# Nanobody CDR swaps against dodecin, one at a time

The target is dodecin, a small flavin-binding protein, and the binder is a nanobody.

Target sequence: MVQKIIDIVGISSSSFDDAAQNAIEVAAKTVRGIRWGKMVETECKVKDDRIVEYRALMRIYFDVETED

Starting nanobody: QVQLQESGGGLVQAGGSLRLSCAASGTTSSIYYTGWYRQAPGKERELVAGIFSSGSTDYADSVKGRFTISRDNAKNTVYLQMNSLKPEDTAVYYCAVLAIERGSKIYVERYWGQGTQVTVSS

A model of the two together, with the target as the first chain:
Amino acid sequence: MVQKIIDIVGISSSSFDDAAQNAIEVAAKTVRGIRWGKMVETECKVKDDRIVEYRALMRIYFDVETED
Amino acid sequence: QVQLQESGGGLVQAGGSLRLSCAASGTTSSIYYTGWYRQAPGKERELVAGIFSSGSTDYADSVKGRFTISRDNAKNTVYLQMNSLKPEDTAVYYCAVLAIERGSKIYVERYWGQGTQVTVSS
């Protein structure tokens, strides 16, 4: 077993939790064995003194089966 | 940005058929996965069927053999053909896409349609 990481920026118009969930959901369709995720940083886009977009950089940890 | 327009919901007798449509516009080349979801009153939203940009499909066990998801790339439209409808299929049906953009990092966003009511009478 080798543990690997991928970094995915999740984007949502609603919340940082939803942004994180979007990143995990794409990862789950691509890789198996997701163990946990780390929210490395968050950003938001501001327009007219309101948050209009949420971004979460997710570091996602998963196990890769090794044949070697 | 992806915008979704749903159509095809309505009232139908048990045993009948409906075809839902989800027309996508905007940056449709970024679409990785399109799914149909449903939510009945008092229940959690559940995935019904999905189609990957590759053409691979998945289905909830409760609809296998009755529902078929398909895509018309020329129209940027995903369809859900619902046959042999049952009263328990009654719900609001939502189309959603997962979009991926690549730049310095991988960026993903989910976009939802407004939902369309499907009512199956006994």

Everything here is computed, not measured: a structure prediction model supplied the complexes, and how well it rated each interface decided whether a swap was called a gain or a loss. Numbering simply runs along each chain as shown.

The site combines a helix with neighboring strands. On the helix, the target shows Asn22, Ala23, Glu25, Val26, Lys29 and Thr30. On the strands, it shows Asp7 to Ile11, plus Glu53, Arg55 and Leu57. In the starting model, the binder's CDR3 does most of the work. Ile106 and Val108 make backbone hydrogen bonds to the target's strand, Tyr107 covers Val9 and Ile11, and Arg110 forms salt bridges with Asp18 and Glu25. Tyr33 in CDR1 and Phe52 in CDR2 lie against Lys29.

Each variant below was built on the incumbent, the best design up to that point.

## E109Q

Glu109, in CDR3, touched the target's Ile11 and sat near Glu53, a like charge. The swap to glutamine kept a similar size but removed the charge. The predicted affinity of the E109Q variant, set against the incumbent, came out about even, so the start stayed in place. Gln109 still touched Ile11. Losing the like-charge pairing brought no visible benefit, which suggests that the repulsion was costing little.

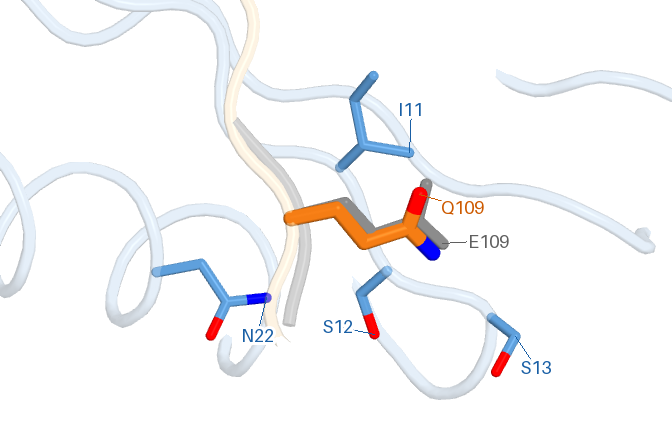
Close-up of E109Q, with the old side chain in gray, the new one in orange and target residues including Ile11 and Asn22 in blue. Each close-up shows one of several predicted models, with close polar atoms joined by dashes; only those that persist from model to model count as bonds in the text.

## Y107H

Tyr107, in CDR3, lay across Val9 and Ile11 on the target's strand. Histidine is also aromatic, but smaller and more polar. With Y107H, the binder was predicted to hold the target far less firmly, and the incumbent stayed. The model gave no reliable placement for His107. Histidine probably offers too little greasy surface for two aliphatic neighbors.

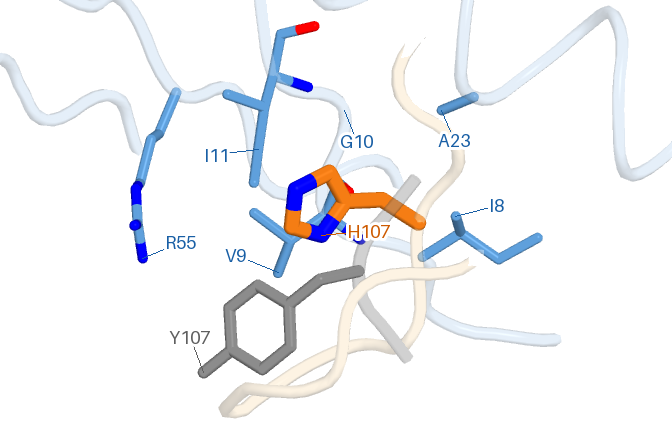
Close-up of Y107H laid onto the earlier design's pose, with target residues including Val9 and Ile11.

## K105V

Lys105, in CDR3, rested its long side chain against the target's Val9 and Leu57. Valine is hydrophobic but much shorter, and uncharged. Introducing K105V was predicted to lower binding, a plain loss, and the incumbent was kept. Val105 had no dependable position in the model. The likely reason is lost reach, though the swap also removed a charge, and this one variant can't separate the two.

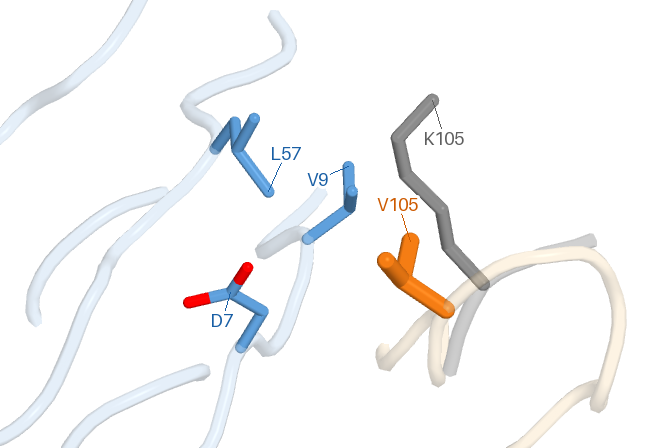
Close-up of K105V with the target's Asp7, Val9 and Leu57.

## E109L

This was a second swap at Glu109, still beside Ile11 and near Glu53. Leucine removed the charge, as glutamine had, but also the polarity. For the binder carrying E109L, association with the target was predicted to be strongly disfavored relative to the incumbent, which stayed. Leu109 was not placed with confidence. Since glutamine was tolerated, the missing charge alone is a poor explanation; the position seems to prefer a polar side chain, even with Ile11 close by.

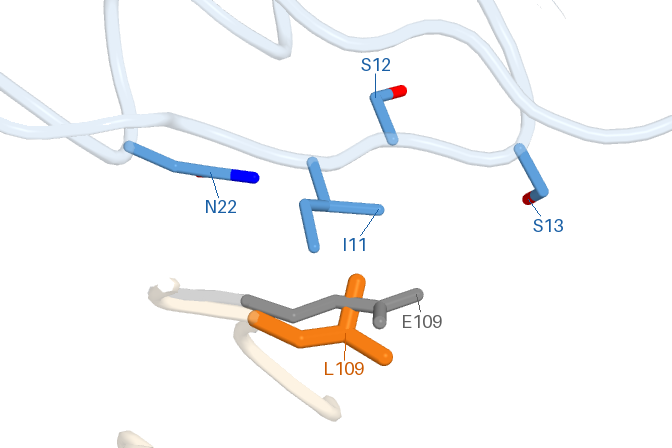
Close-up of E109L with target residues including Ile11 and Asn22.

## F52L

Phe52, in CDR2, lay against the target's Lys29. Leucine stayed hydrophobic but gave up the ring and some bulk. The predicted affinity of the F52L variant came out ahead of the incumbent, a plain gain, so F52L was carried forward. Leu52 still touched Lys29. Elsewhere, the binder's Tyr32 picked up contact with Val26, while Val108 lost its contact with Ala23. A smaller side chain may let the neighboring loops settle better on the helix.

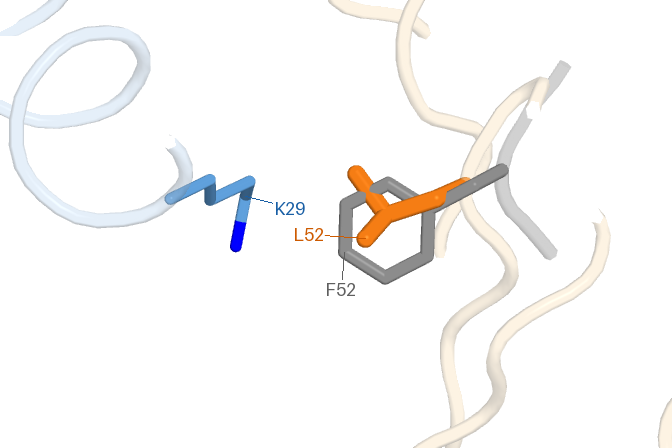
Close-up of F52L with the target's Lys29.

## V108N

Val108, in CDR3, sat among the target's Ile8, Asn22 and Val26, and its backbone hydrogen-bonded to Val9 and Ile11. Asparagine is close in size but polar. With V108N, the binder was predicted to hold the target less firmly, a plain loss, and the F52L design remained the incumbent. Asn108 kept the backbone bond to Val9 but not the one to Ile11, and now touched Gly10 and Val26. Tyr32 also lost its contacts with Val26 and Lys29. A polar group probably suits this largely greasy pocket poorly.

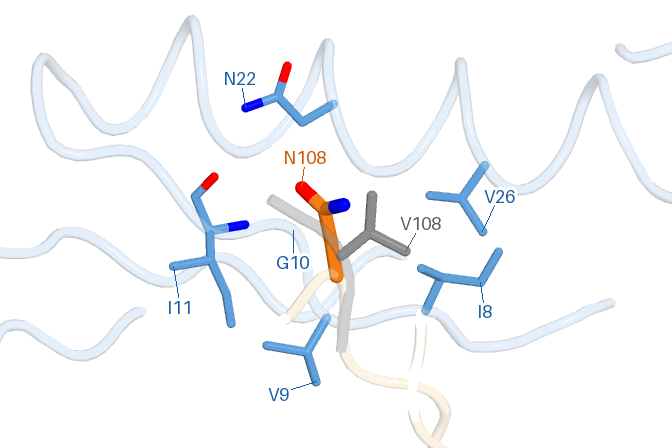
Close-up of V108N with target residues including Ile8, Val9, Ile11 and Val26.

## R110L

Arg110, at the far end of CDR3, formed a salt bridge with the target's Glu25 and a hydrogen bond to Asn22. Leucine can do neither through its side chain. Introducing R110L was predicted to lower binding by a large margin, so the incumbent stayed. Leu110 had no trustworthy position. The simplest reading is that an acidic partner was left without its positive charge.

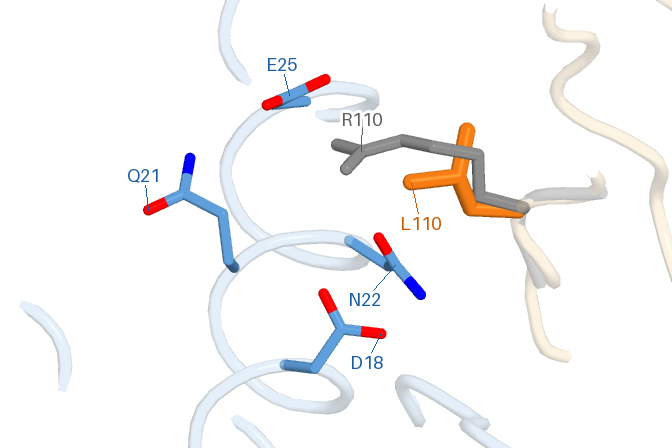
Close-up of R110L laid onto the earlier design's pose, with target residues including Asn22 and Glu25.

## L52W

Leu52, the residue brought in by F52L, touched Lys29. Tryptophan put back an aromatic ring, larger than the original phenylalanine. For the binder carrying L52W, association with the target was predicted to be strongly disfavored relative to the incumbent, which was kept. Trp52 was not placed reliably. Together with the F52L result, this hints that bulk is unwelcome here.

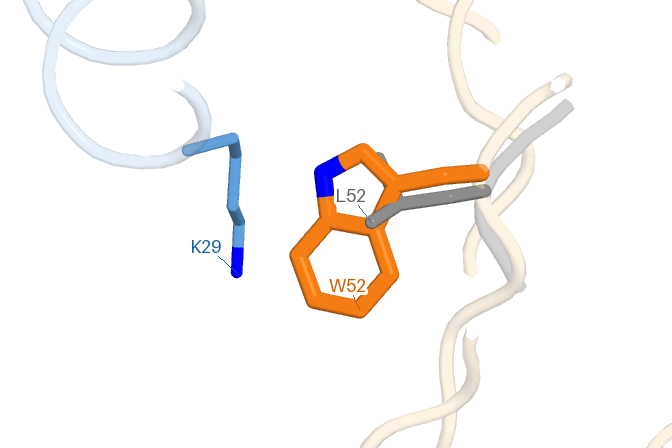
Close-up of L52W with the target's Lys29.

## R110H

Arg110 was tested again, with the same contacts to Glu25 and Asn22. Histidine is polar, but shorter and mostly uncharged at neutral pH. The predicted affinity of the R110H variant came out far behind the incumbent, which stayed. The model was unsure where His110 belonged. A weaker, shorter base is probably a poor stand-in for arginine's full charge and reach.

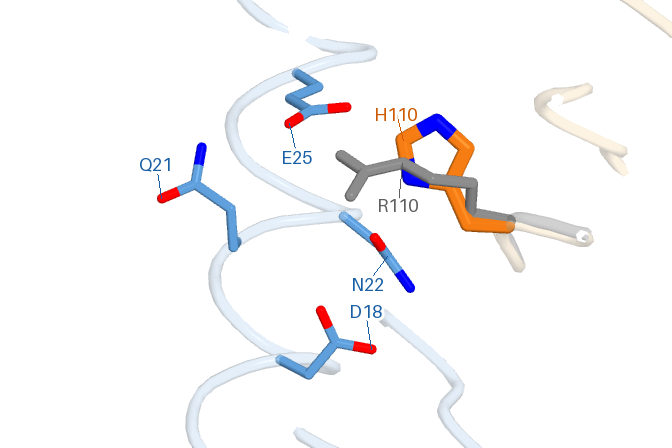
Close-up of R110H with target residues including Asn22 and Glu25.

## Y107D

Tyr107 still covered Val9 and Ile11. Aspartate replaced its broad ring with a small, negatively charged group. With Y107D, the binder was predicted to hold the target far less firmly, and the incumbent was unchanged. No convincing placement emerged for Asp107. A charge facing two aliphatic residues would be expected to pay for lost water without getting much back.

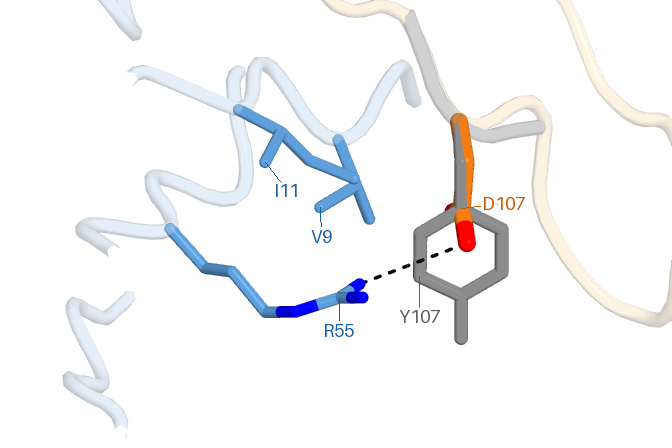
Close-up of Y107D with the target's Val9, Ile11 and Arg55.

## Y33L

Tyr33, in CDR1, lay against Lys29. Leucine kept the hydrophobic character but not the ring or its hydroxyl. Introducing Y33L was predicted to lower binding sharply, so the incumbent stayed. Leu33 made only slight contact with Glu25 and Lys29. Nearby, Tyr32 lost its hydrogen bond to Thr30, and Leu98 moved from Val26 to Glu25. Leucine probably covers too little of the lysine.

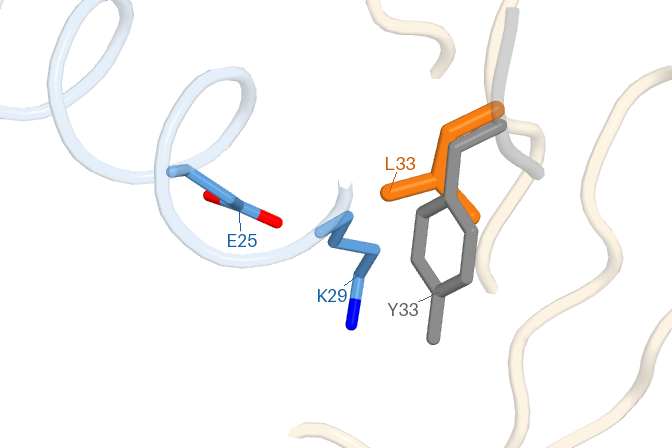
Close-up of Y33L with the target's Glu25 and Lys29.

## Y33R

At the same position, still touching Lys29, arginine brought length and a positive charge. For the binder carrying Y33R, association with the target was predicted to be strongly disfavored relative to the incumbent, which was kept. Arg33 had no settled pose. Placing one positive charge beside another is a plausible cause.

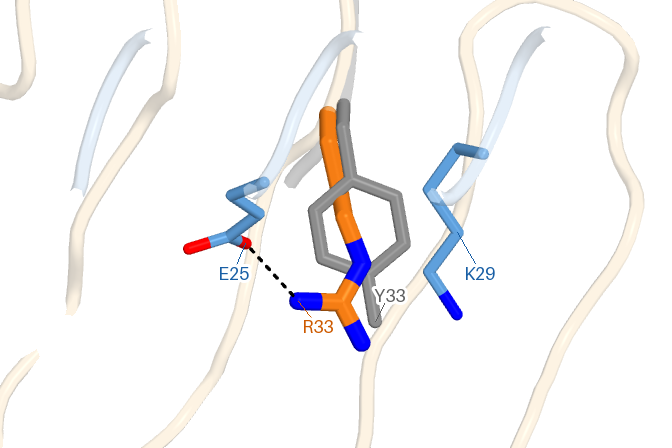
Close-up of Y33R with the target's Glu25 and Lys29.

## Y32F

Tyr32, in CDR1, touched Val26 and Lys29 and hydrogen-bonded to Thr30. Phenylalanine kept the ring and dropped only the hydroxyl. The predicted affinity of the Y32F variant came out ahead of the incumbent, a plain gain, and the swap was carried forward alongside F52L. Phe32 kept its contacts with Val26 and Lys29 and now lay against Thr30 as well. The greasier ring seems to make up for the lost hydrogen bond.

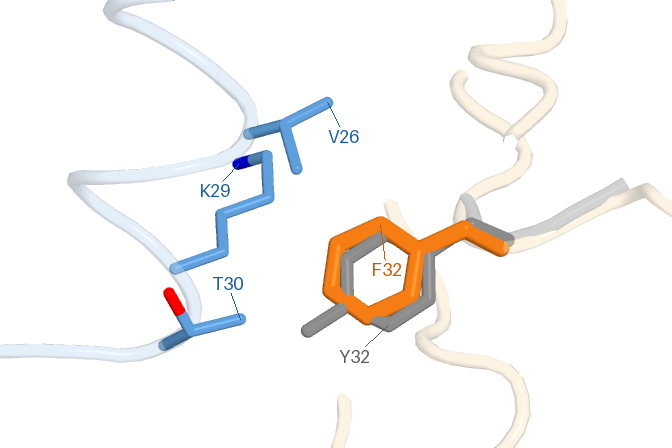
Close-up of Y32F with the target's Val26, Lys29 and Thr30.

## D58I

Asp58, in CDR2, had no steady contact with the target. Isoleucine exchanged its charge for a branched hydrophobic side chain. With D58I, the binder was predicted to hold the target far less firmly, and the incumbent stayed. Ile58 was not confidently placed either, so the contacts don't explain the size of the drop.

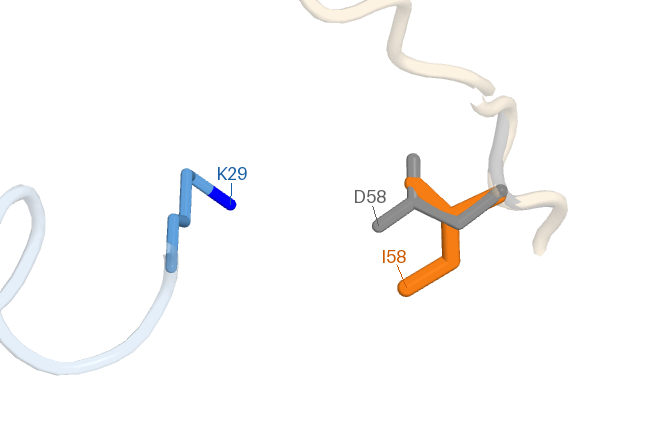
Close-up of D58I laid onto the earlier design's pose, with the target's Lys29.

## L98K

Leu98, in CDR3, rested on Val26. Lysine is longer and positively charged. Introducing L98K was predicted to lower binding by a large margin, so the incumbent was kept. Lys98 found no dependable position. A charged group is a poor match for Val26, and the target's Lys29 is close by.

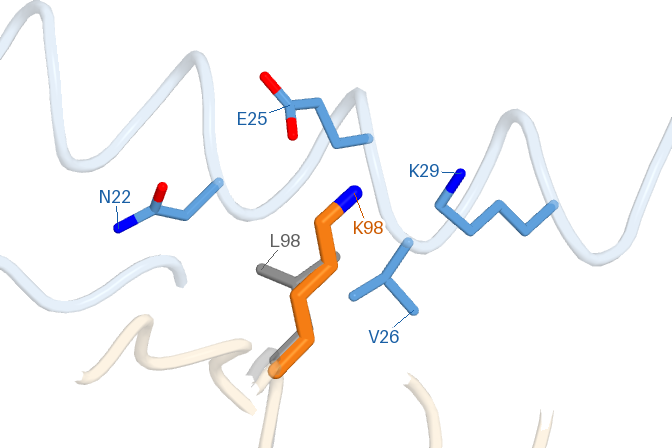
Close-up of L98K laid onto the earlier design's pose, with target residues including Glu25, Val26 and Lys29.

## R110Q

Arg110 held its salt bridge with Glu25. Glutamine is polar and can hydrogen-bond, but it has no charge. For the binder carrying R110Q, association with the target was predicted to be strongly disfavored relative to the incumbent, which stayed. Gln110 was not reliably positioned. Polarity alone does not seem to replace the positive charge.

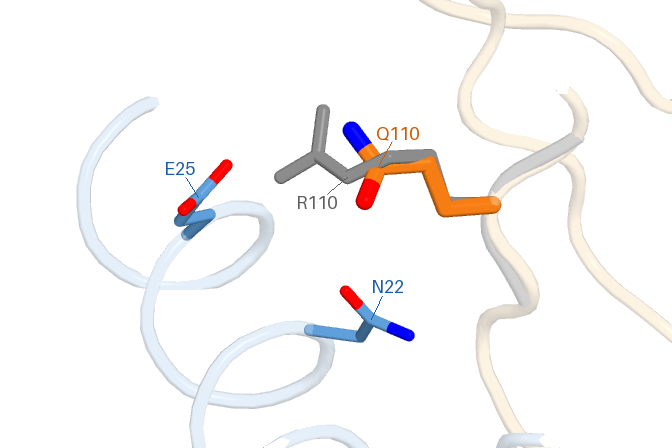
Close-up of R110Q laid onto the earlier design's pose, with the target's Asn22 and Glu25.

## The final design

The best design overall is the start plus F52L and Y32F. It is predicted to bind far better than the start, through an interface modelled with moderate confidence.

Final nanobody: QVQLQESGGGLVQAGGSLRLSCAASGTTSSIFYTGWYRQAPGKERELVAGILSSGSTDYADSVKGRFTISRDNAKNTVYLQMNSLKPEDTAVYYCAVLAIERGSKIYVERYWGQGTQVTVSS

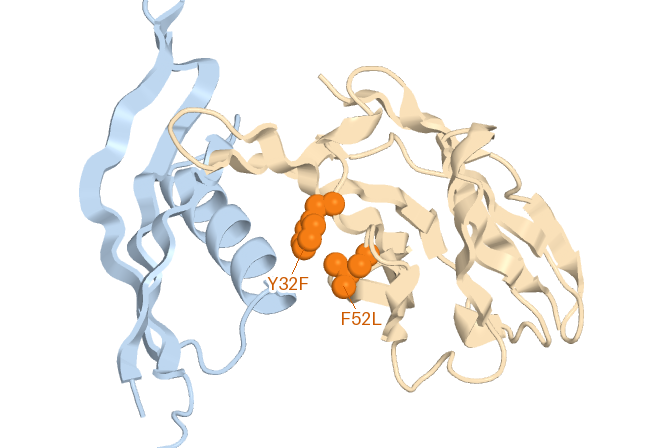
The whole final complex, with the target in pale blue, the binder in pale orange and the side chains that differ from the start as orange spheres.

## What this target wants from a binder

The predictions favor a CDR3 that runs along the target's strand, with hydrophobic side chains at its center. Position 107 favors tyrosine over Val9 and Ile11, since histidine and aspartate both fell far short. Position 108 favors valine over asparagine. Position 105 favors lysine over valine, though whether for length or charge is open.

At 110, keep arginine opposite Glu25: leucine, histidine and glutamine all lost heavily. At 109, stay polar; glutamate and glutamine looked equivalent, while leucine did not.

Against the helix, phenylalanine at 32 and tyrosine at 33 suit the patch around Lys29, and leucine at 98 suits Val26. At 52, leucine was favored over both phenylalanine and tryptophan, so moderate size looks best. Avoid adding positive charge near Lys29, as both Y33R and L98K did. Leave Asp58 alone too, although the reason there remains unclear.